Designing an antibody Fv against a CHCC-type zinc finger protein

The target is a zinc finger CHCC-type domain-containing protein from Pseudomonadota, possibly one domain of it: MAETHIPYYQNTDGHSVIEIPVKKFKCIGANPPHDHPHIYLDMGKNNSIVCPYCSTLYKYNSTLSEFETIPPNCLVEN

The starting antibody Fv is: VH: EVQLVESGGGLVQPKGSLKLSCAASGFTFSSYPMNWVRQAPGKGLEWVARILKILGSYVTYYADSVKDRFTISRDDSQSMLYLQMNNLKTEDTAMYYCVRMFFDYWGQGTSVTVSS VL: DIQMTQSPASLSASVGETVTITCRASGNIHDTLAWFQQKQGKSPQLLVYNANTLMDGVPSRFSGSGSGTQYSLKINSLQPEDFGSYYCQHIDDTSFTFGGGTKLEIK

Structure prediction before any mutation:
Amino acid sequence: MAETHIPYYQNTDGHSVIEIPVKKFKCIGANPPHDHPHIYLDMGKNNSIVCPYCSTLYKYNSTLSEFETIPPNCLVEN
Amino acid sequence: EVQLVESGGGLVQPKGSLKLSCAASGFTFSSYPMNWVRQAPGKGLEWVARILKILGSYVTYYADSVKDRFTISRDDSQSMLYLQMNNLKTEDTAMYYCVRMFFDYWGQGTSVTVSS
Amino acid sequence: DIQMTQSPASLSASVGETVTITCRASGNIHDTLAWFQQKQGKSPQLLVYNANTLMDGVPSRFSGSGSGTQYSLKINSLQPEDFGSYYCQHIDDTSFTFGGGTKLEIK
């Protein structure tokens, strides 16, 4: 399934901006149990996108490794 | 208890204007993106507009059918959501709902009828 | 933009029957799909999100399923309170699309 190959990001700490190394991802808002519905977001040709649920601004940063975010630790880990 | 109460609907002639309001309570209104959704009589649901805050500034989105005629706004200090509707058309006749964030809470709606 | 095609537009069934309502998306929506119930004269209520997650208080006779471009809402053992209209919804970053709706009527 496509979602097992798509990283999930969280914004429990309420950052205004999160930089991520991908353009296709899911936002969950806060970590469970305070998450919003999980939304697939695709920046397309743009280098940023806003989650319509939690207003998090995600910016693409190609210099990050696949596990990095700025601020750190916004990738949802298993 | 989350409550959303719409008001300001009524009968208006084509090309007229109307301003809808939604009073919110029971949650921290300023933290939530807000929507308007409408439903024409006997028809399905149609999203109309959304407002959220990015880096301290309000950002708005509109359905193509209402773009440049409708303006969504909010007053976070009074927990109020607004929809200014200009140049109204008969196809704007609908029940208008105030809707929170991910559509988890809906008001009871306010009715707008555009007729000559 | 993703288009949502909901079927059937109307459906007649008896209490105790099982019914299925479907939504087809014009492209992969990655389970970003919700279902709403609207009883006559009332506001819609969120029933299912993430394609298959029930809102608190929703009876277990409701279930959502599907992936990719095809999704379904199944209602087992219909009760009198289940009759009304049902809508699917998909959301992306700038637009919000409802399916055309399914009116579920008592036979």

The site combines target strand residues, including K26, I39, Y40, I49, V50 and S55, with the loop stretches H36 to H38 and P52 to C54. Numbering runs sequentially along each chain, without an antibody scheme. All structures and outcomes here come from computation, and none from measurement.

Light-chain T32, in CDR-L1, rests against target I39 and hydrogen-bonds to the backbone of target Y40. What does T32S do?

Result: Predicted affinity is lower. Serine bonds to the target backbone at H38 and Y40 but loses I39, suggesting that threonine's methyl group is worth more than the added hydrogen bond.

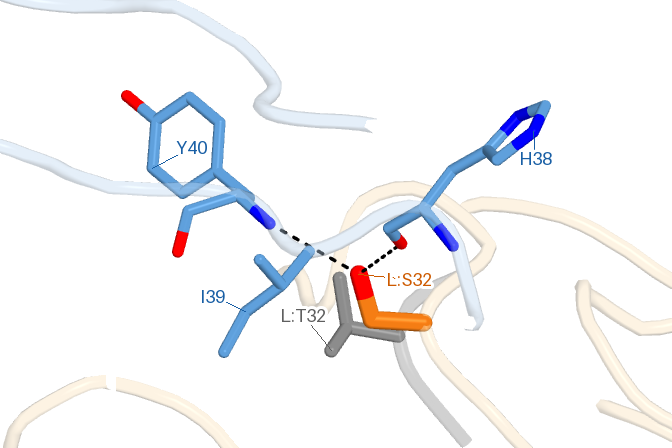
Light-chain T32S beside target H38, I39 and Y40, with the old side chain gray, the new one orange and target residues blue. Each close-up shows one of several predicted models, with close polar atoms joined by dashes; some don't hold up in repeat predictions, and the text doesn't count them.

Heavy-chain L52, in CDR-H2, lies against target S55. How does the polar substitution L52N fare?

Result: The modelled interaction gets weaker. Asparagine only grazes target V50, C51, P52 and S55, so it probably gives up leucine's packing for little in return.

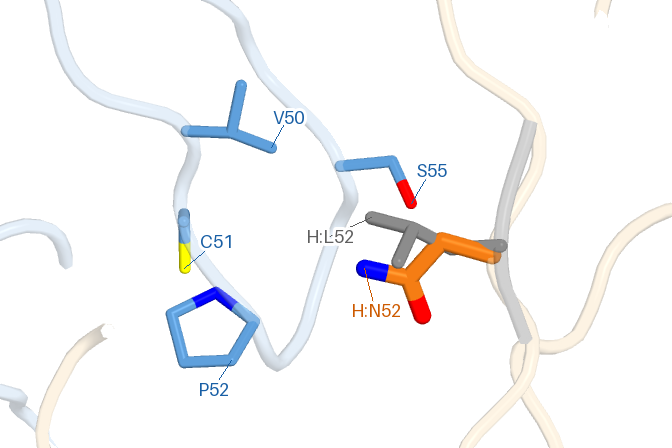
Heavy-chain L52N with target V50, C51, P52 and S55.

Light-chain H30, in CDR-L1, contacts target I6 and Y40 and has a backbone hydrogen bond to target K26. Light-chain D93, in CDR-L3, meets target I49. What follows from H30W with D93M?

Result: The design is far less likely to bind, by the model. It cannot be placed reliably on the target, so contacts cannot tell us which substitution is responsible.

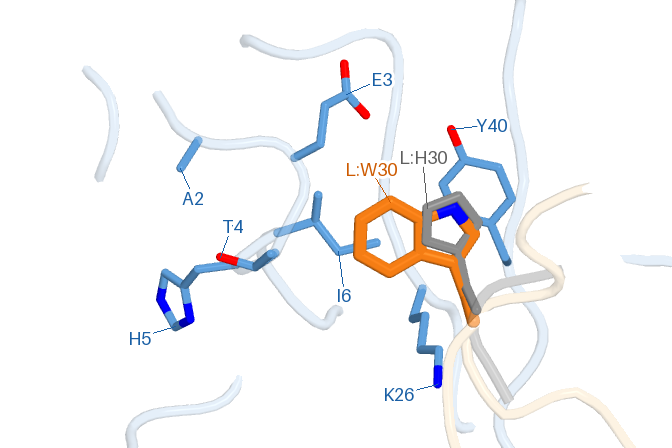
Light-chain H30W with nearby target residues, including E3, I6, K26 and Y40.

Heavy-chain K53, in CDR-H2, hardly reaches target S55, while heavy-chain F102, in CDR-H3, sits against target H36, P37 and Y53. What happens with K53N and F102Y?

Result: Computed binding goes up, and both are carried forward. Heavy-chain N53 hydrogen-bonds to target S55, and tyrosine keeps the old ring's partners. Heavy-chain L55 gains target S16 and S55, while heavy-chain I54 leaves target V50. The short amide may seat CDR-H2 better, though this round cannot separate the substitutions.

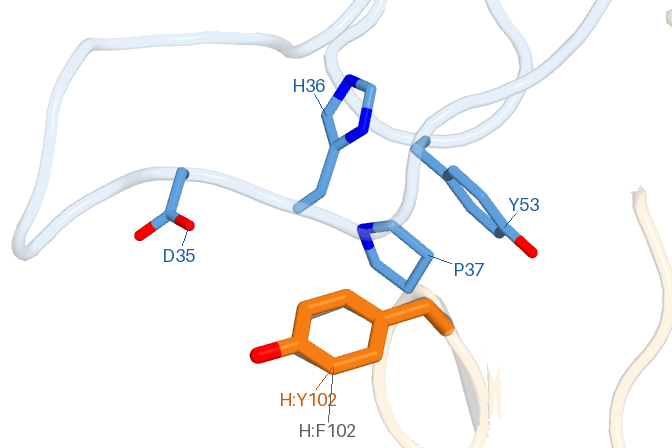
Heavy-chain F102Y with target D35, H36, P37 and Y53.

Heavy-chain R50, in CDR-H2, leans on target P52. What is the effect of R50I?

Result: The variant is inferior by the score to the best design so far. Isoleucine scarcely meets target P52, and heavy-chain M101 loses target H36 and C54. Arginine's reach seems to support the surrounding packing.

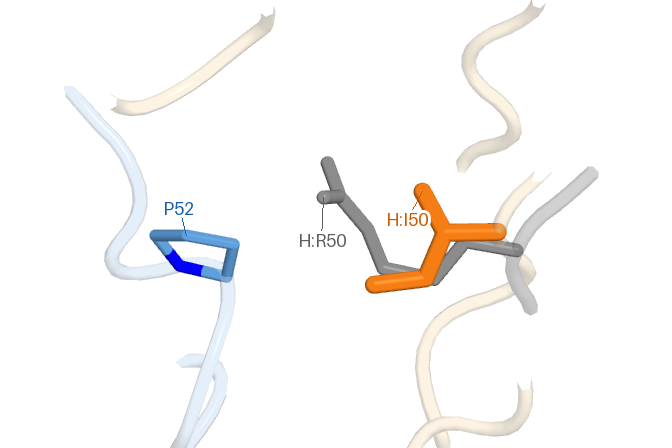
Heavy-chain R50I beside target P52.

Light-chain Y49, a framework residue, touches target P37. What comes of trading its ring for a small branched group, Y49V?

Result: Predicted affinity is higher, and the substitution is kept. Valine still touches target P37, so a compact nonpolar group appears sufficient against the proline. The contacts do not explain the gain.

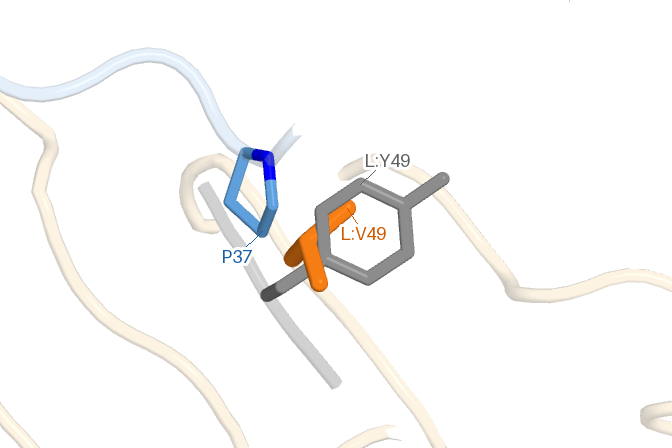
Light-chain Y49V beside target P37.

Heavy-chain L52 now only brushes target V50, P52 and S55, and light-chain D93 still contacts target I49. How do L52N and D93W fare together?

Result: Computed binding goes down sharply. The asparagine hydrogen-bonds to target S55, the tryptophan covers target I49 and V50, and light-chain I91 gains target P52, but heavy-chain L55 loses target S55. The new contacts may come at the cost of overall fit. L52N was unfavorable earlier, and the share due to D93W is unknown.

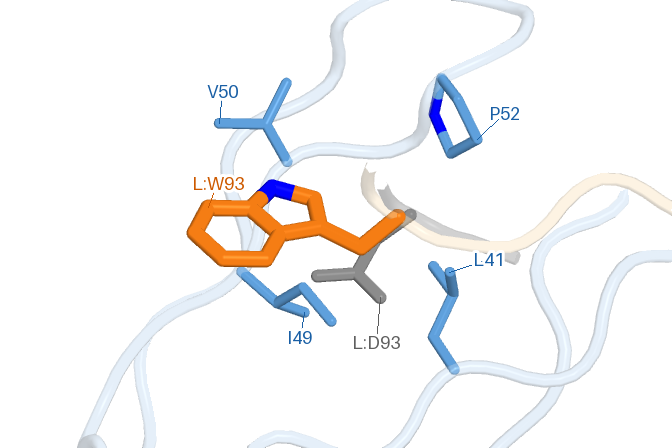
Light-chain D93W with target L41, I49, V50 and P52.

Return to light-chain T32, set against target I39 and bonded to the backbone of target Y40. What does the longer side chain of T32M do?

Result: The modelled interaction gets much weaker. Methionine contacts both residues without the hydrogen bond. Light-chain N50 gains target P37, while heavy-chain R50 loses target P52, hinting that the extra length shifts the interface.

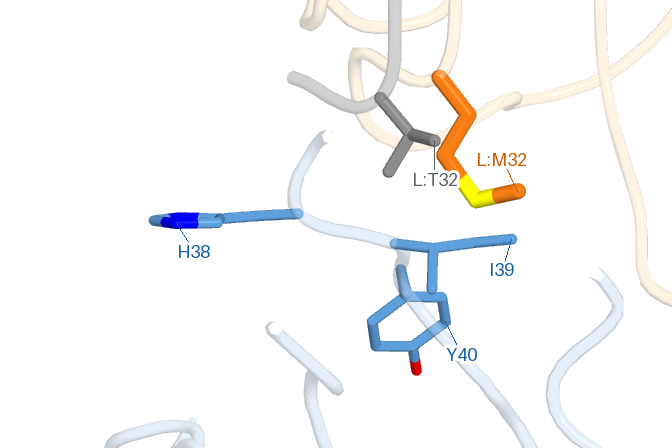
Light-chain T32M with target H38, I39 and Y40.

Heavy-chain S31, in CDR-H1, makes no lasting contact with the target. What does a negative charge, S31D, do here?

Result: Predicted affinity is about the same, and serine stays. Aspartate finds no steady partner either, which probably explains the indifference.

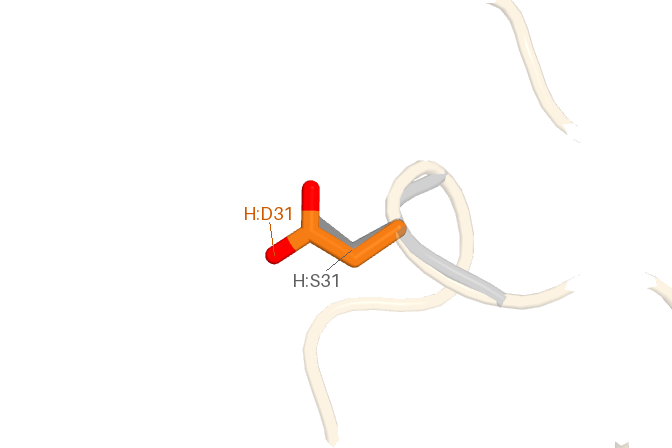
Heavy-chain S31D, with no target residue close enough to draw.

Light-chain I91, in CDR-L3, nestles against target I39 and Y53. How does this hydrophobic patch respond to I91F?

Result: By the model, the variant is less likely to bind. Phenylalanine has the same partners, so the contacts offer no clear cause, although the ring may be too bulky.

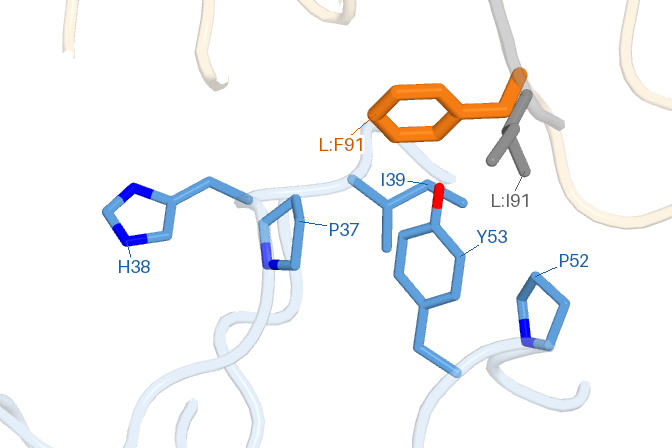
Light-chain I91F with target P37, H38, I39, P52 and Y53.

Heavy-chain G56, in CDR-H2, skims target S55, and heavy-chain Y102 contacts target H36, P37 and Y53. What about G56P with Y102L?

Result: Predicted affinity is much lower. Proline has no stable contact, and leucine misses target P37. Heavy-chain L55 loses target S16 and S55, and heavy-chain M101 loses target H36, although heavy-chain I54 picks up target S55. Proline may distort its loop, the aromatic ring may be missed, or both.

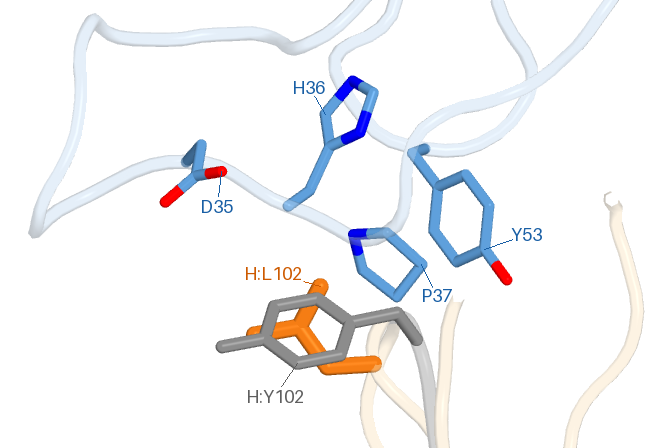
Heavy-chain Y102L with target D35, H36, P37 and Y53.

In CDR-L3, light-chain I91 meets target I39 and Y53, while light-chain F96 just grazes target P52. What happens when both shrink, through I91V and F96V?

Result: The pair is superior by the score and joins the best design so far. Light-chain V91 retains both partners, and light-chain V96 has no steady one. Heavy-chain P33 gains target Y53, and light-chain H30 gains target E3. Less bulk may let the target settle closer, though neither substitution can be credited alone.

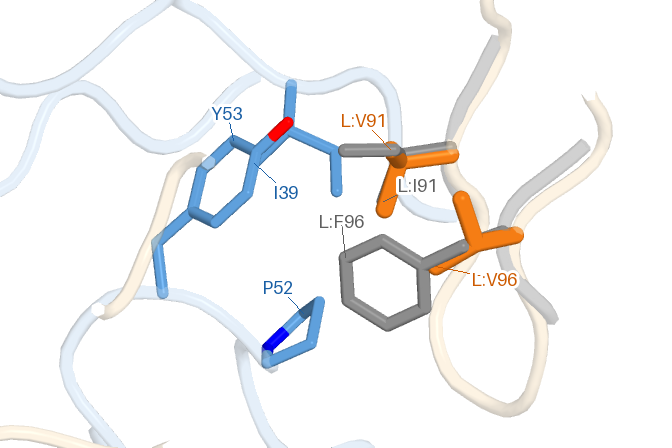
Light-chain I91V and F96V with target I39, P52 and Y53.

Heavy-chain G56 lightly touches target S55, as light-chain D31, in CDR-L1, does target K26. Where do G56W and D31P lead?

Result: Computed binding goes down steeply, and no dependable bound arrangement emerges. Replacing glycine or introducing proline could each disturb a loop, but there are no contacts to test that idea.

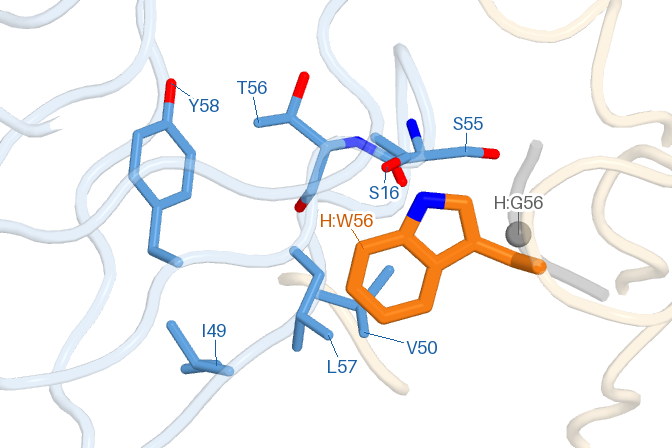
Heavy-chain G56W, laid onto the earlier design's pose, near target residues including S16, I49, V50 and S55.

Heavy-chain M101, in CDR-H3, lies against target H36 and Y53. What does the similarly sized leucine of M101L do?

Result: The modelled interaction gets weaker. Leucine keeps only target Y53, and heavy-chain P33 loses its contact with that residue. Methionine's flexible, unbranched chain probably spans the target rings more easily.

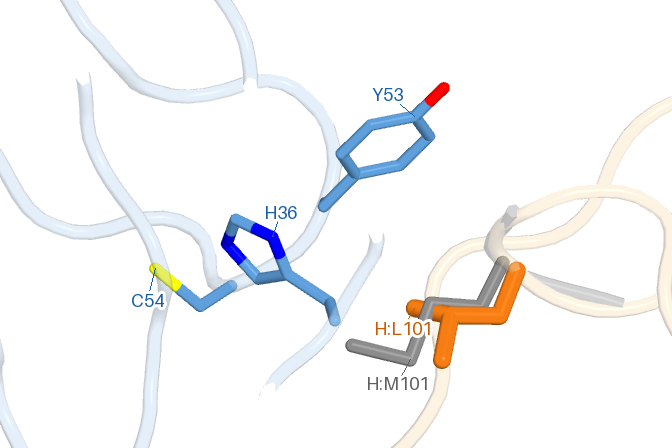
Heavy-chain M101L with target H36, Y53 and C54.

Heavy-chain Y102 contacts target H36, P37 and Y53, while light-chain T32 touches target I39 and bonds to the backbone of target Y40. What if Y102F and T32V remove both hydroxyls?

Result: Computed binding is essentially level, and the pair is not adopted. Phenylalanine keeps the same partners, and valine meets target I39 and Y40 without the hydrogen bond. Considering serine and methionine too, a small branched shape seems to be what matters at light-chain 32.

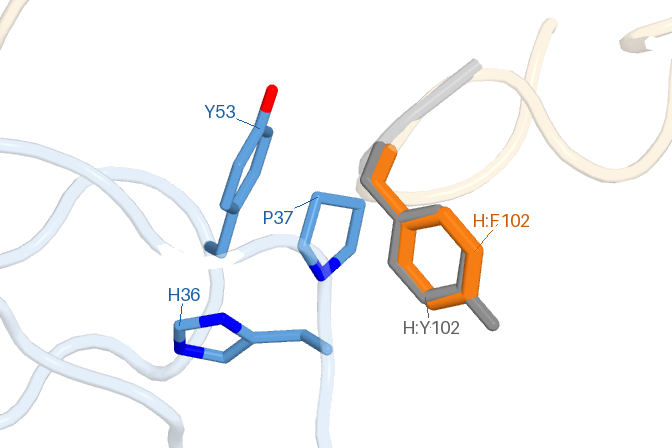
Heavy-chain Y102F with target H36, P37 and Y53.

And what does heavy-chain Y102F do alone, at the ring facing target H36, P37 and Y53?

Result: Predicted affinity hardly moves, and tyrosine stays. The contacts persist, so the hydroxyl looks dispensable. This suggests that light-chain T32V is also roughly neutral, and that heavy-chain K53N drove its pair's earlier gain, though the design has changed since.

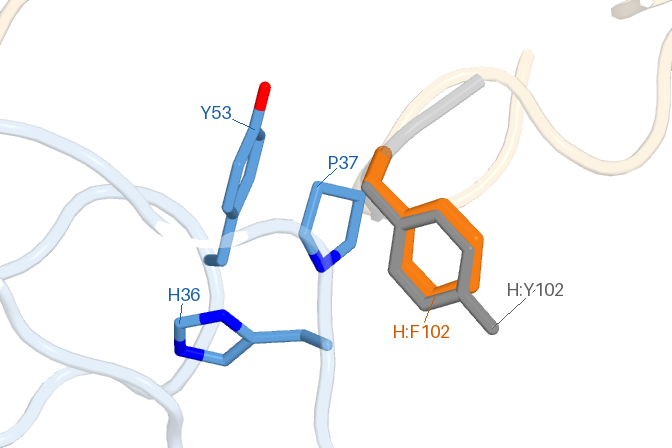
The single substitution heavy-chain Y102F beside target H36, P37 and Y53.

Light-chain D31 brushes target K26, and light-chain N50, in CDR-L2, lies against target H38 and hydrogen-bonds to its backbone. How do D31G and N50R fare?

Result: The design is inferior by the score. Glycine has no lasting contact, and arginine touches target H38 without the bond. Heavy-chain M101 trades target H36 for P52, which heavy-chain L52 loses. The missing hydrogen bond is a plausible cause, but glycine could also loosen CDR-L1.

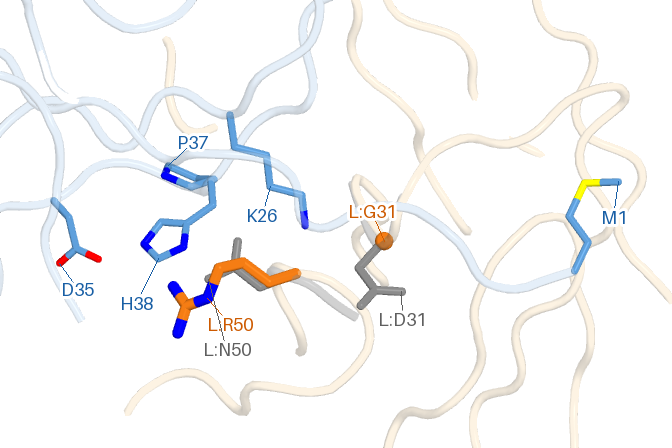
Light-chain N50R and D31G with target M1, K26, D35, P37 and H38.

The best design overall carries heavy-chain K53N and F102Y with light-chain Y49V, I91V and F96V. Its predicted affinity is far higher than the starting design's, and its interface is modelled with confidence.

Its sequence is: VH: EVQLVESGGGLVQPKGSLKLSCAASGFTFSSYPMNWVRQAPGKGLEWVARILNILGSYVTYYADSVKDRFTISRDDSQSMLYLQMNNLKTEDTAMYYCVRMYFDYWGQGTSVTVSS VL: DIQMTQSPASLSASVGETVTITCRASGNIHDTLAWFQQKQGKSPQLLVVNANTLMDGVPSRFSGSGSGTQYSLKINSLQPEDFGSYYCQHVDDTSVTFGGGTKLEIK

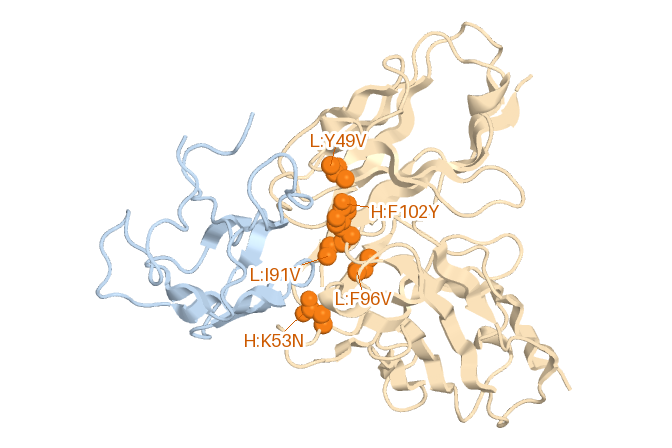
The final complex, with the target pale blue, the binder pale orange and side chains that differ from the start as orange spheres.

So what does this target want from a binder? In the heavy chain, the predictions favor an aromatic ring at 102, either phenylalanine or tyrosine, against target H36, P37 and Y53, with a flexible methionine at 101 beside it. In CDR-H2 they favor long R50 and nonpolar L52 at target P52, and a short hydrogen-bonding N53 at target S55, with heavy-chain L55 packed alongside.

In the light chain, they favor compact branched side chains: threonine or valine at 32 against target I39 and Y40, valine at 49 against target P37, and valine at 91 against target I39 and Y53, accompanied by valine at 96. Light-chain H30, N50 and D93 complete the modelled interface, with H30 bonding to target E3 and K26, N50 bonding to the backbone of target H38, and D93 resting on target I49.

The predictions argue against serine or methionine at light-chain 32 and phenylalanine at light-chain 91. Replacing heavy-chain G56 or light-chain H30, D31, N50 or D93 also looks risky, although that evidence comes only from paired substitutions. On this surface, the model appears to reward a fitting shape more than added bulk or extra contacts.